# Designing a minibinder against a DUF3887 protein

The target is a DUF3887 domain-containing protein from Shimia.

Target sequence: MIKTLFKVSSLVVFAALAPMAATAQEETKIGPRETYNEAREEMDALIKQRRLGDAIRMFESLGQPDNKELAALDTKMRVLYKTDFTDVALIRSEIHKNGFRQEIIGYWNDEQYLYVYLLMHTVNNRPRLLNFRFDADFHALNMLF

Starting binder sequence: GEIIDLSFRIDESLADDPNLLTLEDLERIMLETDDPIYTFQVEPDGDVYRIEGIIDQVSIRPASDSEDNGNRPTVYDVTLRMEEFSEVEL

Computed backbone of the complex, before any changes:
């Protein structure tokens, strides 16, 4: 059985890209997508435990994070959500020129839903967190695009 | 230049195929600071067309038939927004 990857309304794209993967293999650095994926795995594990402040602390951000505000966020999360989240899914990702990225990620359990919006800027293969928002209302976050 | 949207799928289980575009490739492209011209081949009716331009934006969503509902779907629906290469007026 051959899986069809494309339909008539979808274009088959074969790109003549520079062979970047071949030149990067001798360094110990992982690529920017893999770097982001690893950070997201750690962030998702923290958010599933309702530890949003700890998740924000993972990222270098412009300006100094206030540790009291981040700890208060974790306390607020435990008031708003009764149990940890069991599931996570990427809902939307937009990657812009010059390394800017916007994402909405959904977290849920049997009772409640949480949506997280990220605005990030990657500089020298390191993601900076510019804006972190969360809401139970998906529409409130989707409007930020 | 005209704005063109190219839509296709990326199956991350095929990432080892050097002939296929990956999310890593797109991430590296969007980190570039000069505006390089990229060429894509498309086959909408069996004939090969070439589209050349600057990639302005990449939109990524999990594909509806991807069985991985975690934070790393296996299959993604991808749209590239391109500014097509054209002659300058005035």
């Amino acid at each position: 059985m051959i899986k069809t990857l494309f339909k008539v309304s979808s274009l088959v794209v074969f790109a003549a890209l520079a062979p970047m993967a071949a030149t990067a293999q001798e360094e110990t650095k992982i690529g920017p997508r893999e770097t982001y994926n690893e950070a997201r795995e750690e962030m998702d594990a923290l958010i599933k435990q309702r530890r949003l402040g700890d998740a924000i602390r993972m990222f270098e951000s412009l300006g100094q994070p206030d540790n009291k505000e981040l700890a208060a966020l974790d306390t607020k999360m435990r008031v708003l959500y009764k149990t940890d989240f069991t599931d996570v899914a990427l809902i939307r990702s937009e990657i812009h020129k010059n390394g800017f990225r916007q994402e909405i990620i959904g977290y849920w359990n049997d009772e409640q839903y949480l949506y997280v919006y990220l605005l990030m800027h990657t500089v020298n293969n390191r993601p900076r967190l510019l804006n972190f928002r969360f809401d139970a209302d998906f529409h409130a976050l989707n409007m930020l695009f | 230049g005209e704005i063109i949207d190219l839509s296709f799928r990326i199956d991350e289980s095929l990432a080892d195929d050097p002939n296929l575009l990956t999310l890593e490739d797109l991430e590296r492209i969007m980190l570039e600071t000069d505006d390089p011209i990229y060429t894509f081949q498309v086959e909408p009716d069996g004939d090969v067309y070439r589209i050349e331009g600057i990639i302005d934006q990449v939109s990524i969503r999990p594909a509806s038939d991807s069985e991985d509902n975690g934070n790393r779907p296996t299959v993604y629906d991808v749209t590239l927004r391109m500014e097509e290469f054209s002659e300058v007026e005035l």

Every judgment of binding here rests on calculations from predicted structures, so neither structures nor outcomes are measured.

## L23D and D25L

What happens when L23D and D25L trade a leucine and an aspartate in the binder's first helix?

The calculation strongly disfavors this candidate against its parent, the starting design. In the parent, binder L23 rests against target R33, while binder D25 has no lasting contact. The candidate cannot be placed reliably on the target, so its contacts are unknown. Losing the leucine's packing or disturbing the helix could be responsible.

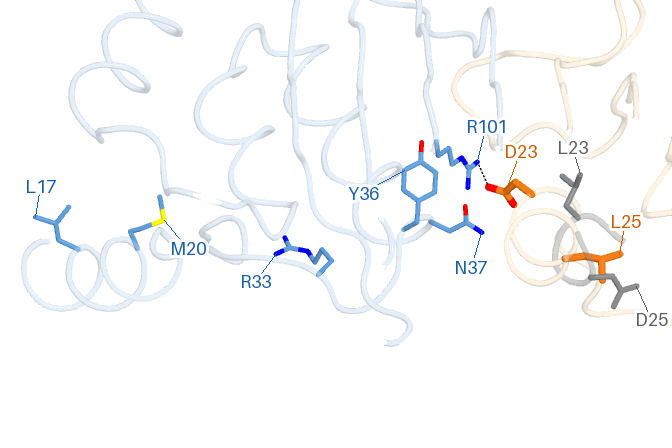
L23D and D25L near target R33, Y36, N37 and R101, with old side chains in gray, new ones in orange and target residues in blue. Each close-up shows one of several predicted models, with close polar atoms joined by dashes; the discussion ignores those that don't recur across predictions.

## E27D

How does E27D, a shorter acid in the same helix, fare?

It is favored by the calculation and becomes the parent. Like the glutamate, binder D27 forms salt bridges with target R33 and R101, though it loses contact with target P32 as the binder shifts. Aspartate may hold the same charge pairing with less flexibility, or let the helix sit more comfortably.

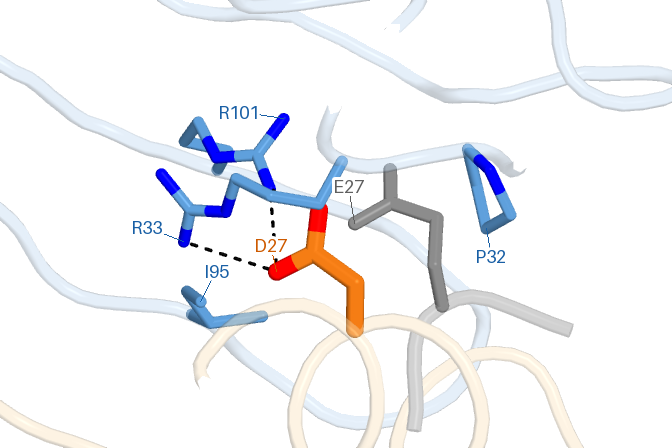
E27D with target P32, R33, I95 and R101.

## L21A and F40G

What comes of trimming side chains with L21A in a loop and F40G in the second strand?

The pair is disfavored, and the parent stays. Binder L21 and F40 both lie against target F6, and neither replacement keeps a steady contact. The binder moves, bringing its P36 against target K97. Lost hydrophobic packing is a likely cost, and glycine may also loosen the strand.

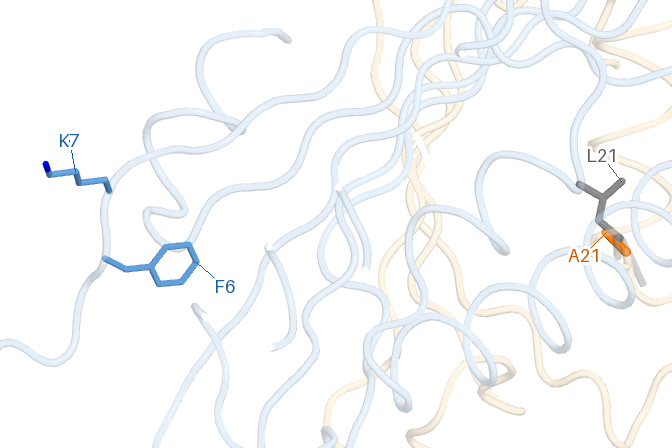
L21A with target F6 and K7.

## Q41Y and R72F

How do the aromatic substitutions Q41Y, in the second strand, and R72F, in a loop, compare with the parent?

The calculation favors them, and both are carried forward. Binder Q41 only grazes target F6, whereas Y41, in a shifted pose, makes a backbone hydrogen bond with target F14. Binder F72 gives up the arginine's salt bridges to target E34 and E41 and lies across target N37, R40 and E41. Strand pairing, a ring resting along the target helix, or both could explain the gain.

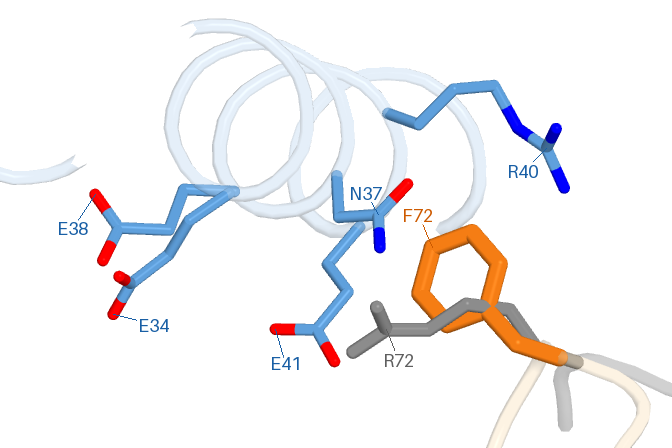
R72F with target E34, N37, R40 and E41.

## S7D

What does S7D do by adding a charge to the first strand?

This candidate is disfavored and is set aside. Binder S7 has no regular partner, while D7 makes a backbone hydrogen bond with target V8. The pose changes, and binder V42 also meets that valine. These added contacts do not explain the decline.

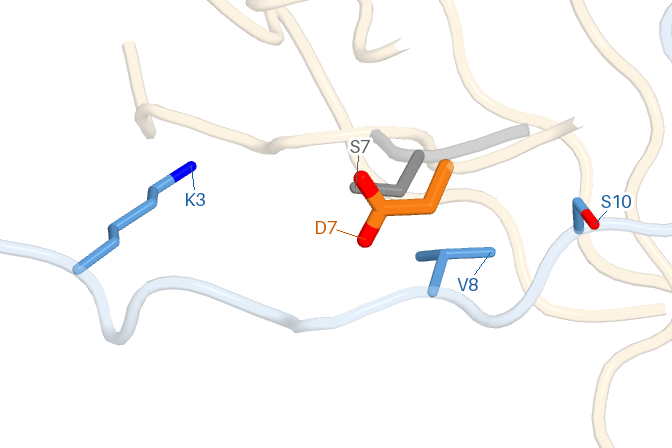
S7D with target K3, V8 and S10.

## N71D

Does it matter if N71D turns a loop amide into an acid?

The calculation has no clear preference, so N71 stays. The binder's asparagine hydrogen bonds to target D44 and touches target V88. Aspartate remains against both but puts a negative charge beside D44. Meanwhile, binder R61 no longer sits near the like charge of target R92, so one repulsion may offset another.

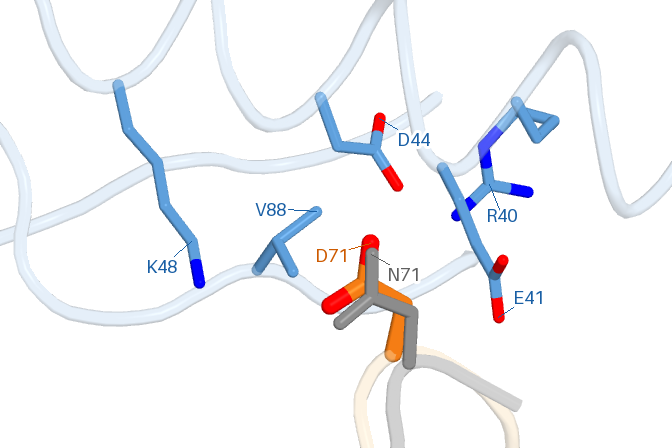
N71D with target R40, D44, K48 and V88.

## Q57K and I60L

What follows from Q57K and I60L along the third strand?

The pair is favored by the calculation and joins the parent. Binder K57 replaces the glutamine's hydrogen bond to target E94 with a salt bridge and still touches target H96. Binder L60 keeps the backbone bond to target S93, but its packing moves from target I95 to S93, and binder P62 leaves target L90. The new charge pair is a plausible reason, though neither substitution is tested alone.

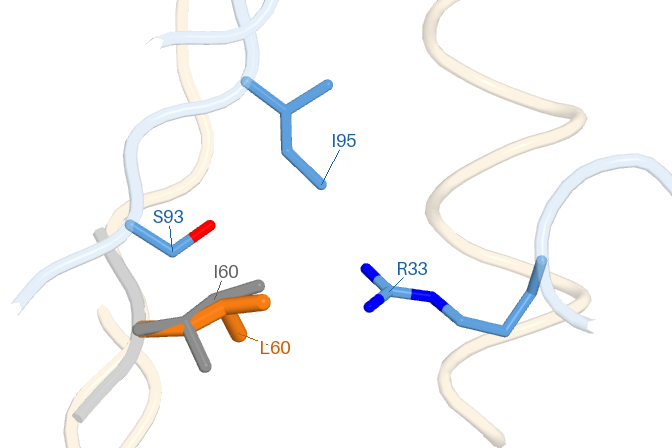
I60L with target R33, S93 and I95.

## I4V and S86G

What is the effect of shrinking residues in the first and fourth strands with I4V and S86G?

The candidate is neither favored nor disfavored, and the parent is unchanged. Neither binder position holds a steady contact with the target before or after, which fits the neutral result.

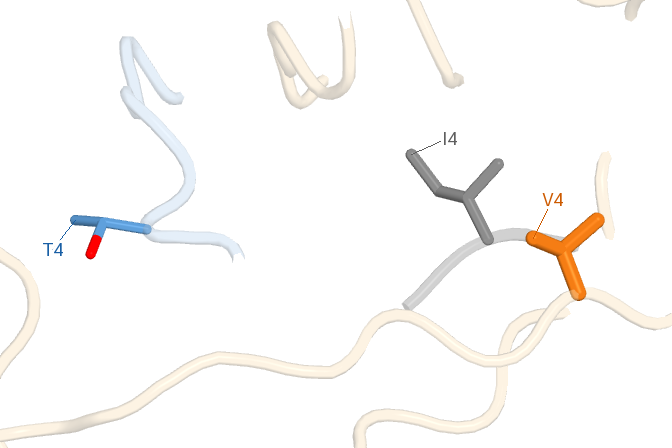
I4V with target T4.

## I4V and S7D

How do I4V and S7D behave together in the first strand?

They come out about level with the parent and are not kept. Binder position 4 still lacks a steady contact, position 7 skims target V8 as either residue, and binder V42 gains contact with target F6. S7D alone is disfavored in an earlier parent, so its effect seems to depend on context.

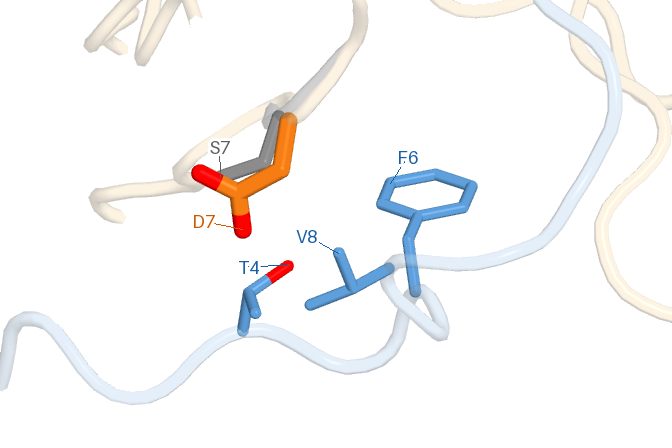
S7D with target T4, F6 and V8.

## I4V and F8I

What if I4V is paired with F8I in that strand?

The calculation is indifferent, and the parent stands. Binder F8 leans on target V13, whereas neither I8 nor V4 holds a contact. The binder shifts, with its D56 settling against target K97. The ring's contact appears dispensable.

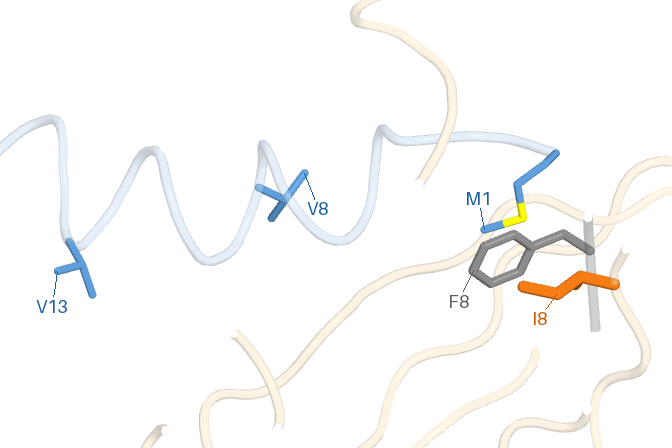
F8I with target M1, V8 and V13.

## E24Q and M30V

How does the first helix take E24Q and M30V?

This candidate is strongly disfavored and is dropped. Binder E24 hydrogen bonds to the backbone of target R33 and E34 at the start of a helix, a site that generally suits a negative charge. Q24 merely brushes target G31 and R33.

Binder M30 spans target I95, H96 and K97, with backbone bonds to target N98 and G99. The shorter, branched valine retains only the I95 and N98 contacts. Binder D27 gains a bond to the backbone of target R33, but binder D56 loses its salt bridge to target K97. Either substitution could account for much of the loss.

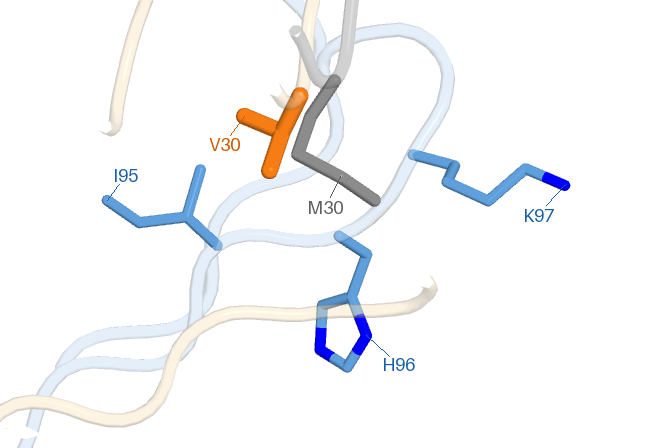
M30V with target I95, H96 and K97.

## E43Q and E87F

What results from removing acids with E43Q in a loop and E87F in the fourth strand?

The calculation finds little difference, and neither is adopted. Binder E43 lightly touches target L11, and binder E87 rests against target F6. Both contacts fade, while binder D56 gains packing with target K97. Neither acid seems essential.

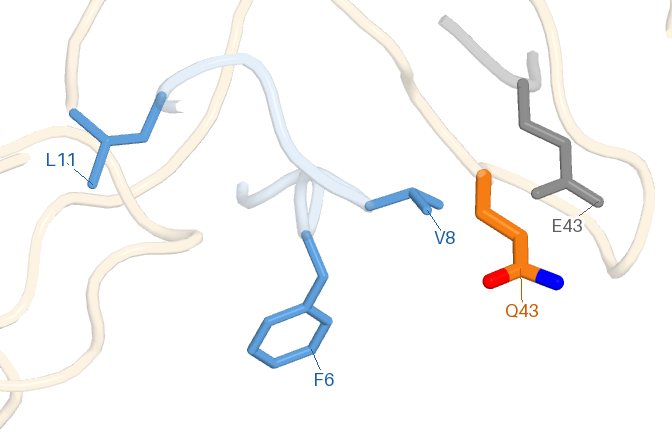
E43Q with target F6, V8 and L11.

## E87F

What does E87F do alone?

It is about even with the parent, which stays. Glutamate and phenylalanine at this binder position both lie against target F6, so offering that ring an aromatic partner brings no evident gain in predicted binding.

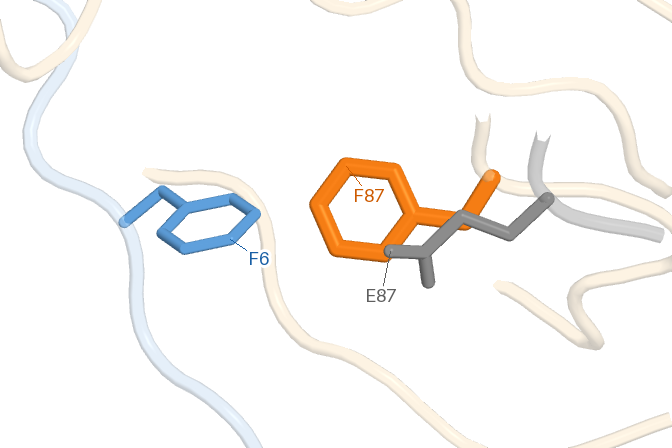
E87F with target F6.

## D27E and P36A

What happens when D27E restores the longer helix acid alongside P36A in a loop?

The calculation strongly disfavors the pair, so D27 and P36 remain. Binder E27 keeps the aspartate's contacts with target P32, R33 and R101, position 36 has no steady contact either way, and binder Y76 gains a hydrogen bond to target R33. The contacts do not account for the drop. It agrees with the earlier preference for aspartate, though losing proline's rigidity may contribute.

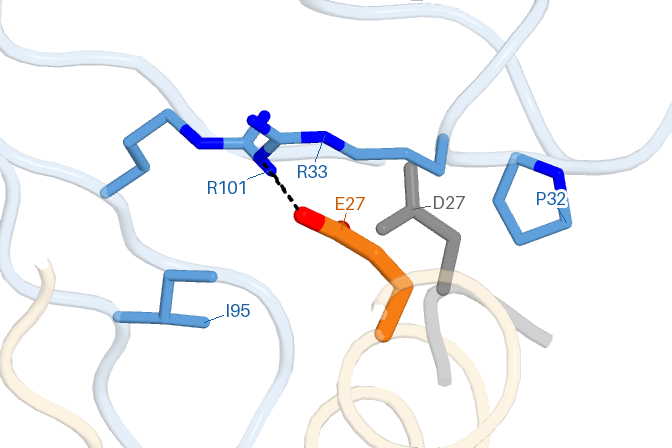
D27E with target P32, R33, I95 and R101.

## E32F and L60R

How do E32F in a loop and L60R in the third strand turn out?

They are strongly disfavored and are discarded. Binder E32 scarcely reaches target N98, while F32 meets target M20. Binder R60 keeps the backbone bond to target S93 and adds a salt bridge to target E103, but brings positive charge close to target R33 and R101. The pose changes, and R33 pairs with binder E12 in place of D27. Repulsion at this arginine patch is a reasonable suspect, although E32F may share the blame.

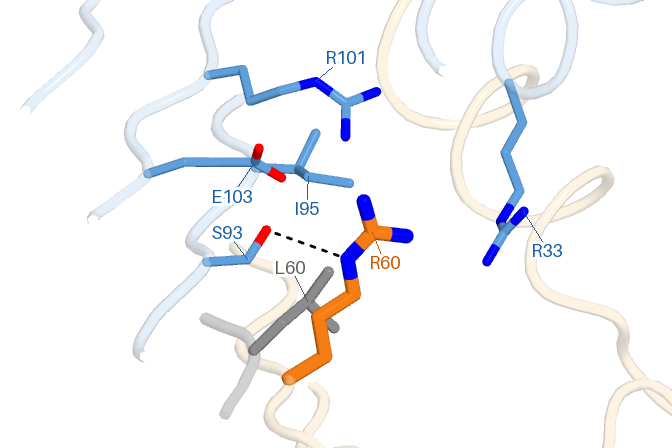
L60R with target R33, S93, R101 and E103.

## E2Q and K57F

What comes of E2Q in the first strand together with K57F in the third?

The candidate is disfavored by a wide margin, leaving the parent in place. Binder Q2 loses only faint contacts with target M1 and I2. Binder F57 still lies against target E94 and H96 but cannot form the lysine's salt bridge. As the binder moves, its D35 and D56 also lose their bridges to target K97. Lost charge pairing probably matters most, though K57F is not isolated.

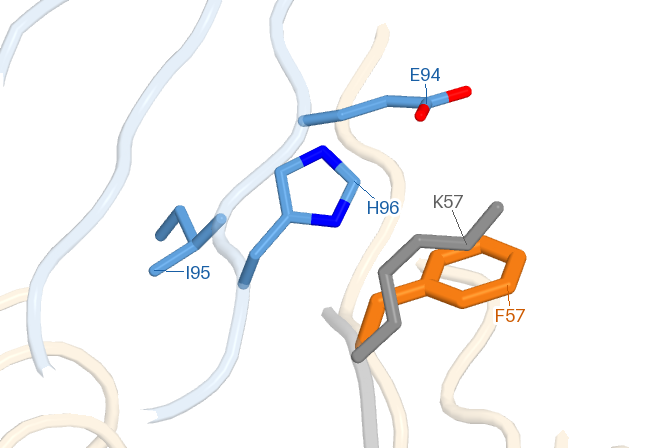
K57F with target E94, I95 and H96.

## E43Q

Does E43Q by itself change anything?

The calculation leans neither way, and E43 is retained. Acid and amide alike make only glancing contact with target L11, suggesting that charge matters little at this binder loop position.

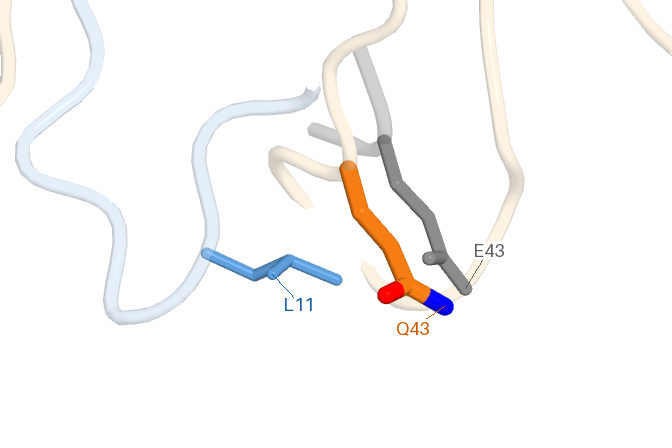
E43Q with target L11.

## F8I

How does F8I fare on its own?

It is neither favored nor disfavored, and is not carried forward. The isoleucine again loses the contact that binder F8 makes with target V13. With no accompanying substitution, this is more direct evidence that the contact adds little to predicted binding.

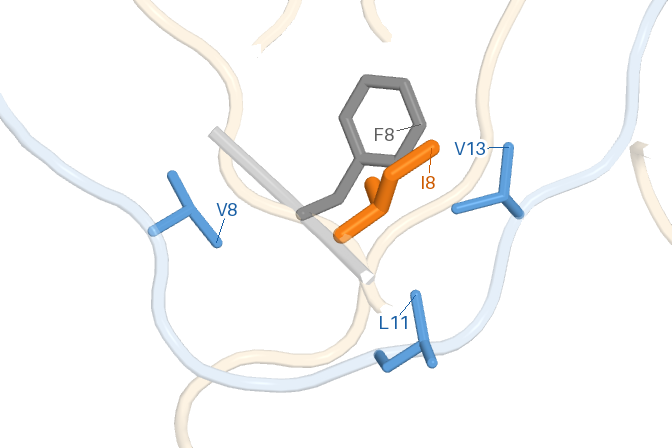
F8I with target V8, L11 and V13.

## L31T and I54D

What happens when L31T in the first helix and I54D in the third strand introduce polar side chains?

The calculation disfavors the pair, and the parent is kept. Binder T31 preserves the leucine's contacts with target P32 and T122 and adds target G99, while D54 loses a marginal contact with target K97. In the shifted pose, K97 pairs with binder D34 instead of D35 and D56, and binder E24 approaches the like charge of target E34. Reduced hydrophobic packing or the rearranged charges could be the cause.

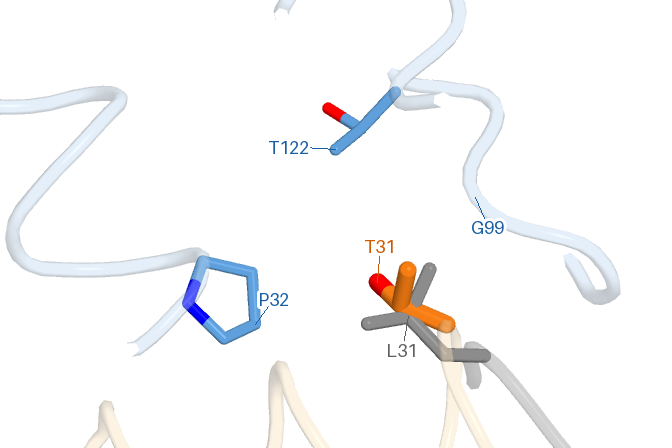
L31T with target P32, G99 and T122.

## The resulting design

The best design overall is the Q57K and I60L candidate, which also carries E27D, Q41Y and R72F. The calculation strongly favors it over the start, and its interface is predicted with confidence.

Final binder sequence: GEIIDLSFRIDESLADDPNLLTLEDLDRIMLETDDPIYTFYVEPDGDVYRIEGIIDKVSLRPASDSEDNGNFPTVYDVTLRMEEFSEVEL

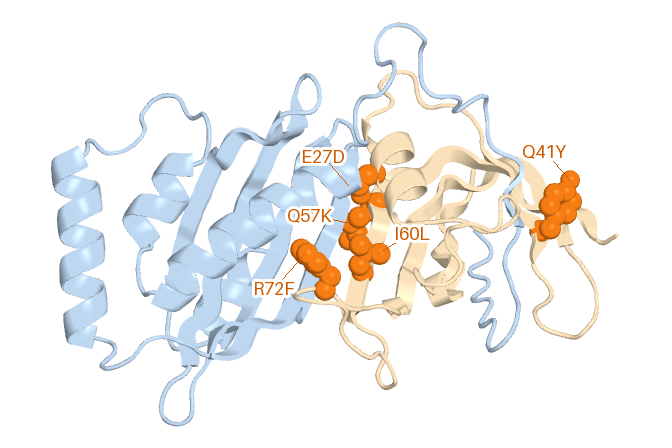
The whole final complex, with the target in pale blue, the binder in pale orange and the side chains that differ from the start as orange spheres.

## What does this target want from a binder?

In the binder's first helix, the predictions favor a short acid at position 27, paired with target R33 and R101. They also favor keeping glutamate at 24 for the backbone of target R33 and E34, methionine at 30 along target I95 to K97, and leucine at 31 against target P32 and T122.

The binder's third strand pairs with target I95 and S93 through the backbone at positions 58 and 60. The favored designs have lysine at 57 opposite target E94, an uncharged aliphatic residue at 60, and acids at 35 and 56 near target K97. Elsewhere on the binder, they have large hydrophobic residues at 21 and 40, tyrosine at 41 with its backbone bonded to target F14, and phenylalanine at 72 against target N37, R40 and E41. Apart from position 27, these preferences are inferred from paired substitutions or modelled contacts.

The predictions argue against placing positive charge beside target R33 and R101, breaking the salt bridges to target E94 and K97, shrinking the main hydrophobic contacts, or swapping binder L23 and D25. The substitutions tried at binder positions 4, 8, 43, 71, 86 and 87 make little computed difference.